The starting design is an 89-residue minibinder that lays its first and fourth helices against an ankyrin protein from Sulfuricurvum.

Target sequence: MRLYKEIGMITIQIFYKFTLIKFKLIRRYIRNGYFNAIKSHNNLKLKRILKLYPQVIKSKNALGLTGLMQAVASRNYDAITLLLQSGIDPNVMDQDGWTAKAWAILMNDHKSLKRLSQISVLTYSLDNKVCGMAIVGIGTILSDKTLPNKLP

Starting binder: DLLETIPILLKKLIKGGSKAKNKKEEEEYIKMQAEIEKEILEKLKPYFSDKELKKVVDSFQEIKEAPESEKIKLGGELMKIIQKKVEEQ

Predicted structure:
């Protein structure tokens, strides 16, 4: 009785460990595909990844950049719009405290700045208190999106 | 791509001066800044004349001497010049 219980616990622990390793590999593959799609301006692939794995918008690349920062760095203006529409937080900072807006200023990229200012749209998904509200160019509502509705 | 690489190098140039704690670390940052500036200039060589590269060097000095709040804006002004020159190709 005790021996079978111990073997069962070891088997469960091994299975759980393999599941965690597999999950980590899948997440890394998706993250790499996401950042590569942004860099290569493959916005059709980016759109599919965002639909299938929406949690990927919280990821950072090896440089600590968000997808939004990568889109600015790659001058991928359609990706900026798509990421903002998908609910990416434009105020997330890299390891030096720089937002995507700071990157756009440094790059002297007025098209990126315009999109970051005008298309910062808060969706209706926030608990319905402000149903019907579509905010373009208003940065103060973006701080409410940082509430703990984050993906695990 | 040059327009992705140069902003990364400029960020390193802007960041370095604000982190020095003592005179030894300050000297190390100055050497690192010189290496970053050299790398930027080597990447700009195919696009810029020697006279124009001199203006870029002056811009590096302006950025390093500026208050922290102004460094990003000055970096953007330098990137405007670089972007225009690259696009003229």
């Amino acid at each position: 009785m005790r021996l079978y219980k111990e073997i069962g616990m070891i088997t469960i622990q091994i299975f759980y460990k393999f599941t965690l390793i597999k999950f980590k590999l899948i997440r890394r593959y998706i993250r790499n595909g996401y950042f590569n799609a942004i860099k290569s301006h493959n916005n059709l692939k980016l759109k599919r990844i965002l639909k299938l794995y929406p949690q990927v918008i919280k990821s950072k690349n090896a440089l600590g950049l968000t997808g939004l920062m990568q889109a600015v760095a790659s001058r991928n203006y359609d990706a900026i719009t798509l990421l903002l529409q998908s609910g990416i937080d434009p105020n997330v900072m890299d390891q030096d405290g720089w937002t995507a807006k700071a990157w756009a200023i440094l790059m002297n990229d007025h098209k990126s700045l315009k999109r970051l200012s005008q298309i910062s749209v808060l969706t209706y998904s926030l608990d319905n208190k402000v149903c019907g509200m579509a905010i373009v160019g208003i940065g103060t509502i973006l701080s409410d999106k940082t509430l703990p509705n984050k993906l695990p | 791509d040059l327009l992705e690489t140069i902003p990364i190098l400029l960020k390193k140039l802007i960041k370095g001066g604000s982190k020095a704690k003592n005179k030894k670390e300050e000297e190390e940052y100055i050497k690192m800044q010189a290496e970053i500036e050299k790398e930027i200039l080597e990447k700009l060589k195919p696009y810029f004349s020697d006279k124009e590269l001199k203006k870029v060097v002056d811009s590096f000095q302006e950025i390093k001497e500026a208050p922290e709040s102004e460094k990003i804006k000055l970096g953007g002004e330098l990137m405007k010049i670089i972007q225009k020159k690259v696009e003229e190709q």

On the binder's first helix, Lys11 forms salt bridges with target Asp94 and Asp96 and lies against Trp98 and Trp103. Binder Glu4 hydrogen-bonds to target Ser74, and binder Lys15 pairs with target Asp96. The binder's Pro7, Ile8 and Ile14 meet the target's Met107, Trp103 and Trp98, respectively. From the fourth helix, binder Ile72 covers target Trp98, Ile105 and Leu106, while binder Met79 rests on target Met107. All structures and binding effects here are predictions, not measurements. Each variant is compared with the baseline, the best design so far.

What's the likely effect of L3A/L10I?

Likely a loss in binding. On the first helix, binder Leu3 grazes target Arg75 and Met107, and binder Leu10 grazes target Leu106. Shortening one and reshaping the other leaves no reliably modelled complex, which such light contacts do little to explain.

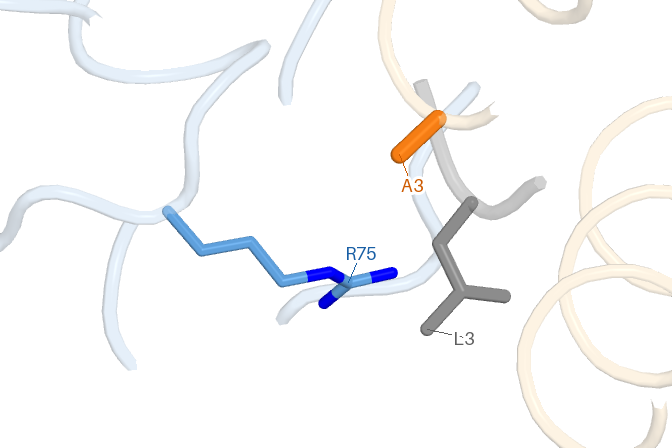
L3A is shown near target Arg75, with the old side chain gray, the new one orange and the target blue. These views use one predicted model apiece and draw its polar contacts as dashes; the text follows the consensus of the predictions, so the two can differ.

If I8P/I14M/K80T went into the binder, would the complex be more or less stable?

Less stable, by prediction. Binder Ile8 and Ile14 normally cover target Trp103 and Trp98, while binder Lys80 only brushes target Asn108. The variant cannot be placed with confidence. Proline may disrupt the first helix, though its effect is not isolated.

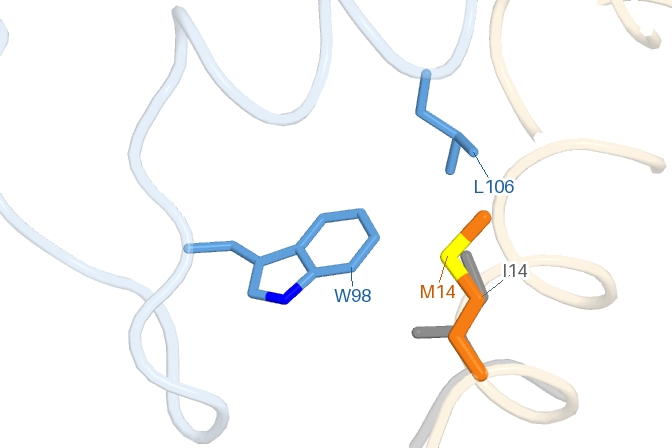
I14M is overlaid on the baseline pose beside target Trp98 and Leu106.

How does E4G/K11G/G75A stack up against the baseline?

Behind it in predicted binding, with no dependable pose. Glycine removes the binder side chains that bond to target Ser74, Asp94 and Asp96, and it tends to weaken helices. G75A also adds a methyl group near target Leu106. Any of these could contribute.

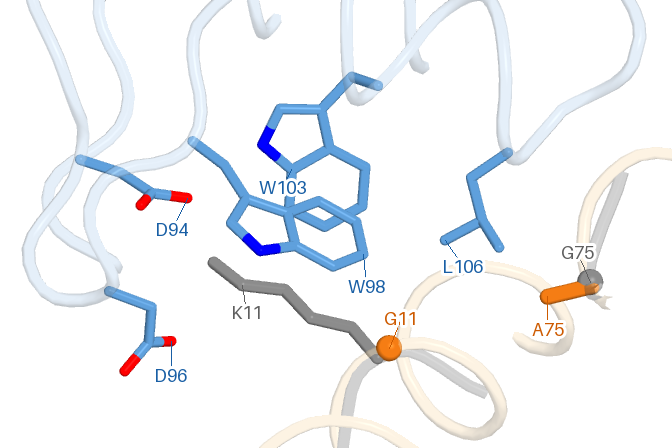
K11G/G75A is overlaid on the baseline pose with target Asp94, Asp96, Trp98, Trp103 and Leu106.

If the K19L/E25L variant were made, would it lose grip on the target?

Yes, its grip is expected to loosen, and its placement becomes uncertain. Neither binder Lys19, on the first helix, nor Glu25, in a loop, steadily touches the target, so contacts do not explain the cost of trading these charges for leucines.

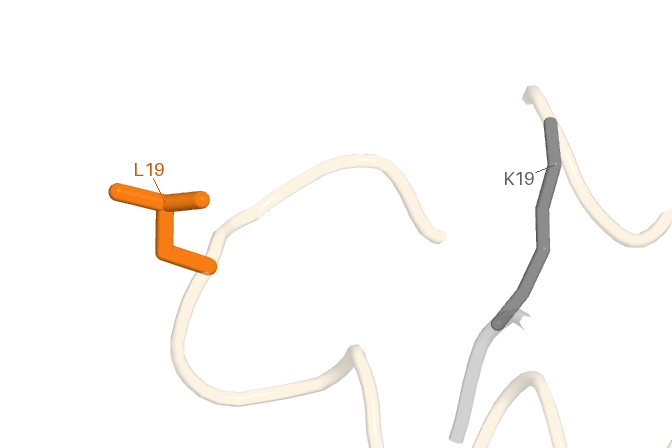
K19L is overlaid on the baseline pose, with no target residue close enough to draw.

What is P7F/M79R/Q83N likely to do?

It likely weakens binding. Binder Pro7 and Met79 both lean on target Met107, which binder Gln83 skims. A bulky ring and a positive charge may fit this nonpolar spot poorly, but there is no trustworthy pose to confirm that. The starting design remains the baseline.

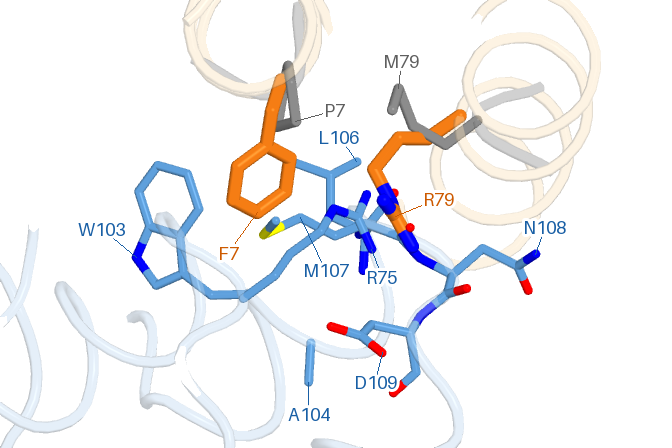
P7F/M79R is overlaid on the baseline pose near target Arg75, Trp103, Leu106, Met107 and Asn108.

Would K15E/Q83M/E87D make the complex more or less stable?

More stable, as modelled, and this becomes the baseline. Binder Glu15 gives up the salt bridge to target Asp96 and sits near that like charge, but gains a hydrogen bond to target Trp98. On the fourth helix, binder Met83 settles against target Met107, a nonpolar match where glutamine made only glancing contact. The backbone of binder Gly76 gains a hydrogen bond to target Asn108, while binder position 87 has no steady partner before or after. Together, the new contacts may outweigh the repulsion.

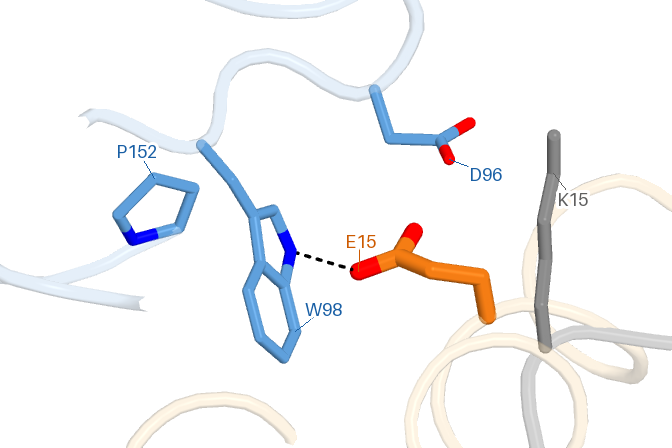
K15E is shown with target Asp96, Trp98 and Pro152.

Where does P7A/S18I stand against the baseline?

Far ahead in predicted binding, and both replacements are kept. Binder Ala7 only brushes target Trp103, Leu106 and Met107, yet its neighbours gain: binder Glu4 hydrogen-bonds to target Gln70, and binder Ile8 reaches target Leu63. Removing proline plausibly lets the first helix sit better. Binder position 18 makes no steady contact either way, though it may share the credit.

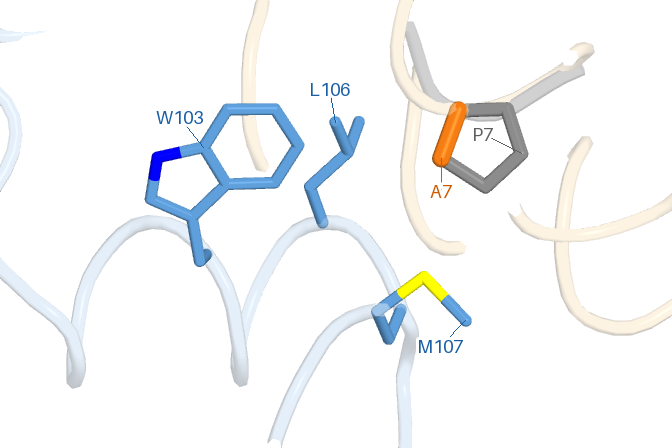
P7A is shown with target Trp103, Leu106 and Met107.

Would L3I/G17A cost the binder its grip?

No, the predicted grip tightens, and this variant becomes the baseline. Binder Ile3 rests against target Arg75, which leucine hardly reached, perhaps because its branching fits better. Binder Ala17 has no steady contact but may stiffen the first helix. The gain comes despite binder Met79 losing its packing against target Met107.

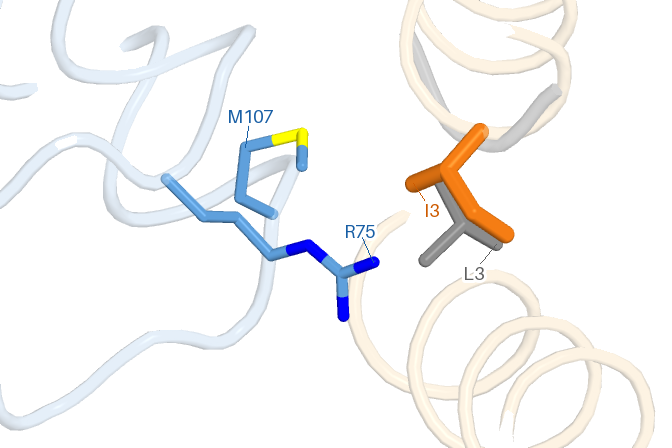
L3I is shown with target Arg75 and Met107.

What effect is expected from K11R/K73A/K80E?

Likely a large loss in binding. Binder Arg11 keeps the salt bridges to target Asp94 and Asp96 and still meets the tryptophans, but no longer packs against Asp96. Binder Ala73 loses a faint contact with target Ile105, and binder Glu80 trades packing against target Asn108 for a hydrogen bond. These modest shifts do not clearly explain so large a drop.

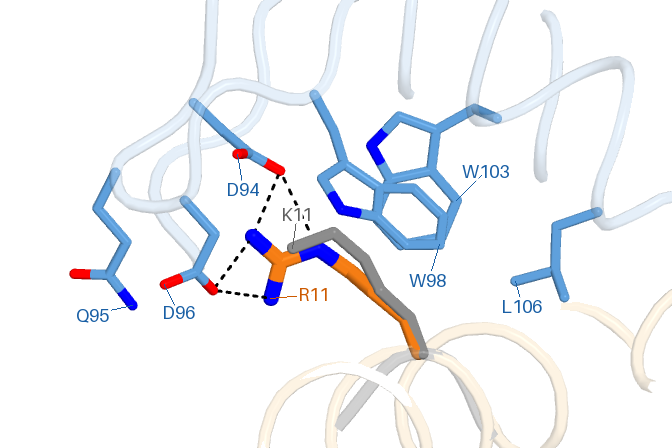
K11R is shown near target Asp94, Asp96, Trp98 and Trp103, with the old binder overlaid on the new pose.

With E15K/K19L in the binder, would the complex be more or less stable?

Less stable, by prediction. Binder Lys15 restores the salt bridge to target Asp96, and the pose shifts, bringing binder Lys15, Ile18 and Leu19 against target Leu126. However, binder position 15 loses its hold on target Trp98, binder Ile3 leaves target Arg75, and binder Glu4 loses its hydrogen bond to target Ser74. The new patch apparently does not repay those losses.

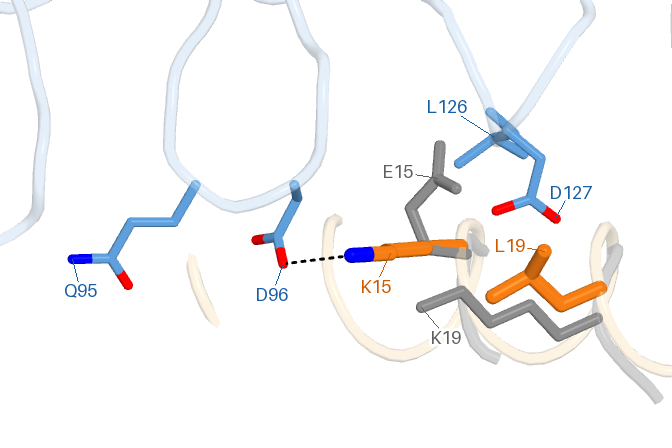
E15K/K19L is shown near target Asp96 and Leu126, with the old binder overlaid on the new pose.

How does E15K/S69N compare with the baseline?

It falls behind in computed binding. Binder position 69, on the fourth helix, has no steady contact in either form. Binder Lys15 pairs with target Asp96 but lacks glutamate's packing and hydrogen bond with target Trp98. This suggests that engaging the tryptophan matters more than matching the nearby charge.

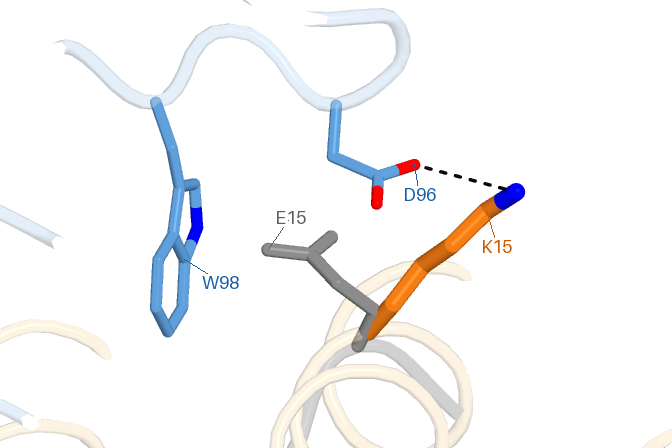
E15K is shown with target Asp96 and Trp98.

Would an E15K/K23P variant lose grip?

Yes, its modelled grip loosens. Binder Lys15 again exchanges target Trp98 for a salt bridge with Asp96. Binder Pro23 sits in a loop without steady target contact, yet binder Ile8 comes away from target Leu63 and Trp103. Lys15 is a recurring suspect, although it is never tested alone.

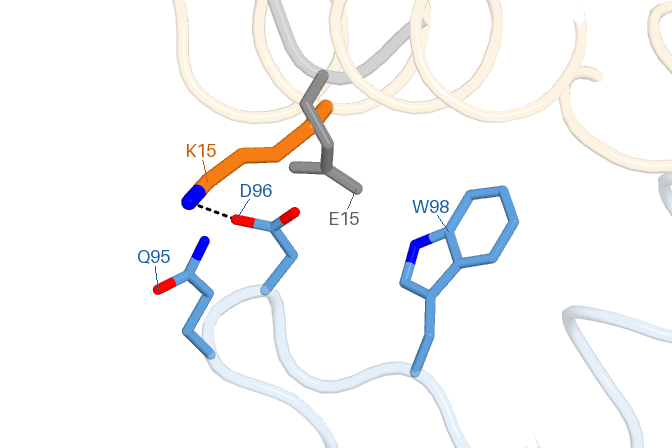
E15K is shown with target Gln95, Asp96 and Trp98.

What's the likely result of E4T/I14L/K80N?

Likely a large loss in binding. Binder Thr4 still touches target Ala73 but seems too short to keep the hydrogen bonds to Gln70 and Ser74. Binder Leu14 leaves target Trp98 and merely skims Leu106, while binder Asn80 scarcely reaches target Asn108. Elsewhere, binder Ile3 loses target Arg75, and binder Ile72 loses target Trp98 and Leu106, so both helices appear less well seated.

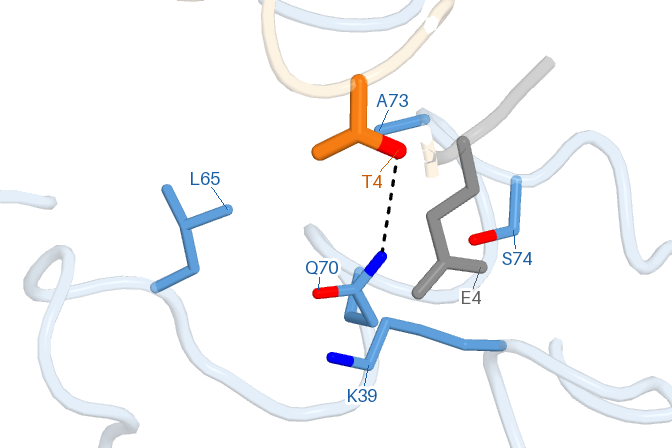
E4T is shown with target Lys39, Leu65, Gln70, Ala73 and Ser74.

Would E4V/E15W/K80R leave the complex more or less stable?

Far less stable, as modelled. Binder Trp15 spreads across target Asp96, Trp98, Tyr124 and Leu126 and hydrogen-bonds to the Asp96 backbone, while binder Arg80 stays against target Asn108. But the nonpolar side chain of binder Val4 cannot bond to target Gln70 or Ser74, and binder Ile3 and Ile14 lose target Arg75 and Trp98, respectively. Extra aromatic contact seems a poor substitute.

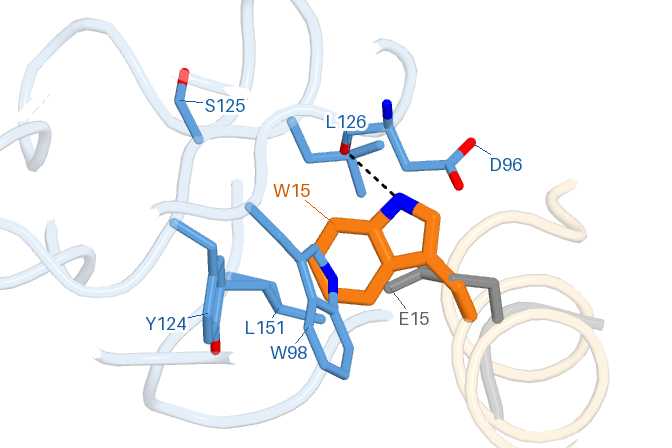
E15W is shown near target Asp96, Trp98, Tyr124 and Leu126, with the old binder overlaid on the new pose.

How does E25L/E68D stack up against the baseline?

Behind it in predicted binding. Neither binder position 25, in a loop, nor 68, on the fourth helix, steadily touches the target before or after. The contacts offer no explanation.

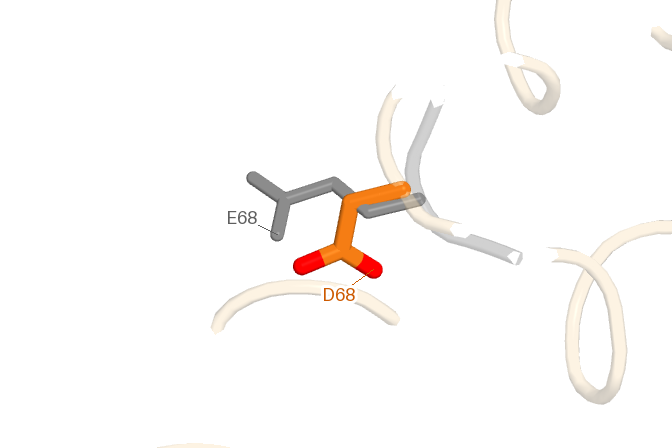
E68D is shown with no target residue close enough to draw.

Which design comes out best overall?

The one carrying L3I/P7A/K15E/G17A/S18I/Q83M/E87D, which is predicted to bind far better than the start and has a confidently modelled interface.

Final binder: DLIETIAILLKKLIEGAIKAKNKKEEEEYIKMQAEIEKEILEKLKPYFSDKELKKVVDSFQEIKEAPESEKIKLGGELMKIIMKKVDEQ

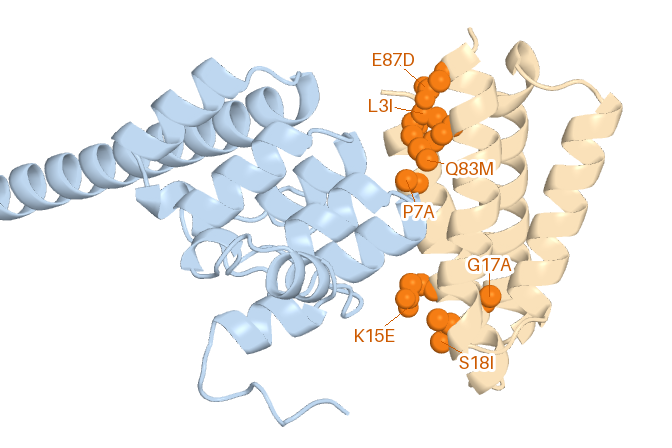
The final complex is shown with the target pale blue, the binder pale orange and the replaced side chains as orange spheres.

What does this target want from a binder?

The predictions favor nonpolar cover for the target's Trp98, Trp103, Ile105, Leu106 and Met107, supplied by binder Ile8, Leu10, Ile14, Ile72, Met79 and Met83. Around that patch, they favor a long hydrogen-bonding glutamate at binder position 4 for target Gln70 and Ser74, lysine at 11 for target Asp94 and Asp96, and glutamate at 15 for target Trp98. In the final model, target Arg75 meets binder Ile3 and Met83 and forms a salt bridge with binder Asp87, while target Asn108 meets binder Lys80 and the Gly76 backbone. Small, helix-friendly alanine appears to suit binder position 7.

The predictions argue against proline or glycine in the first helix, short or nonpolar residues at binder position 4, and gaining a salt bridge or peripheral packing at the expense of contact with target Trp98. Because every variant combines replacements, each single-position preference remains an inference.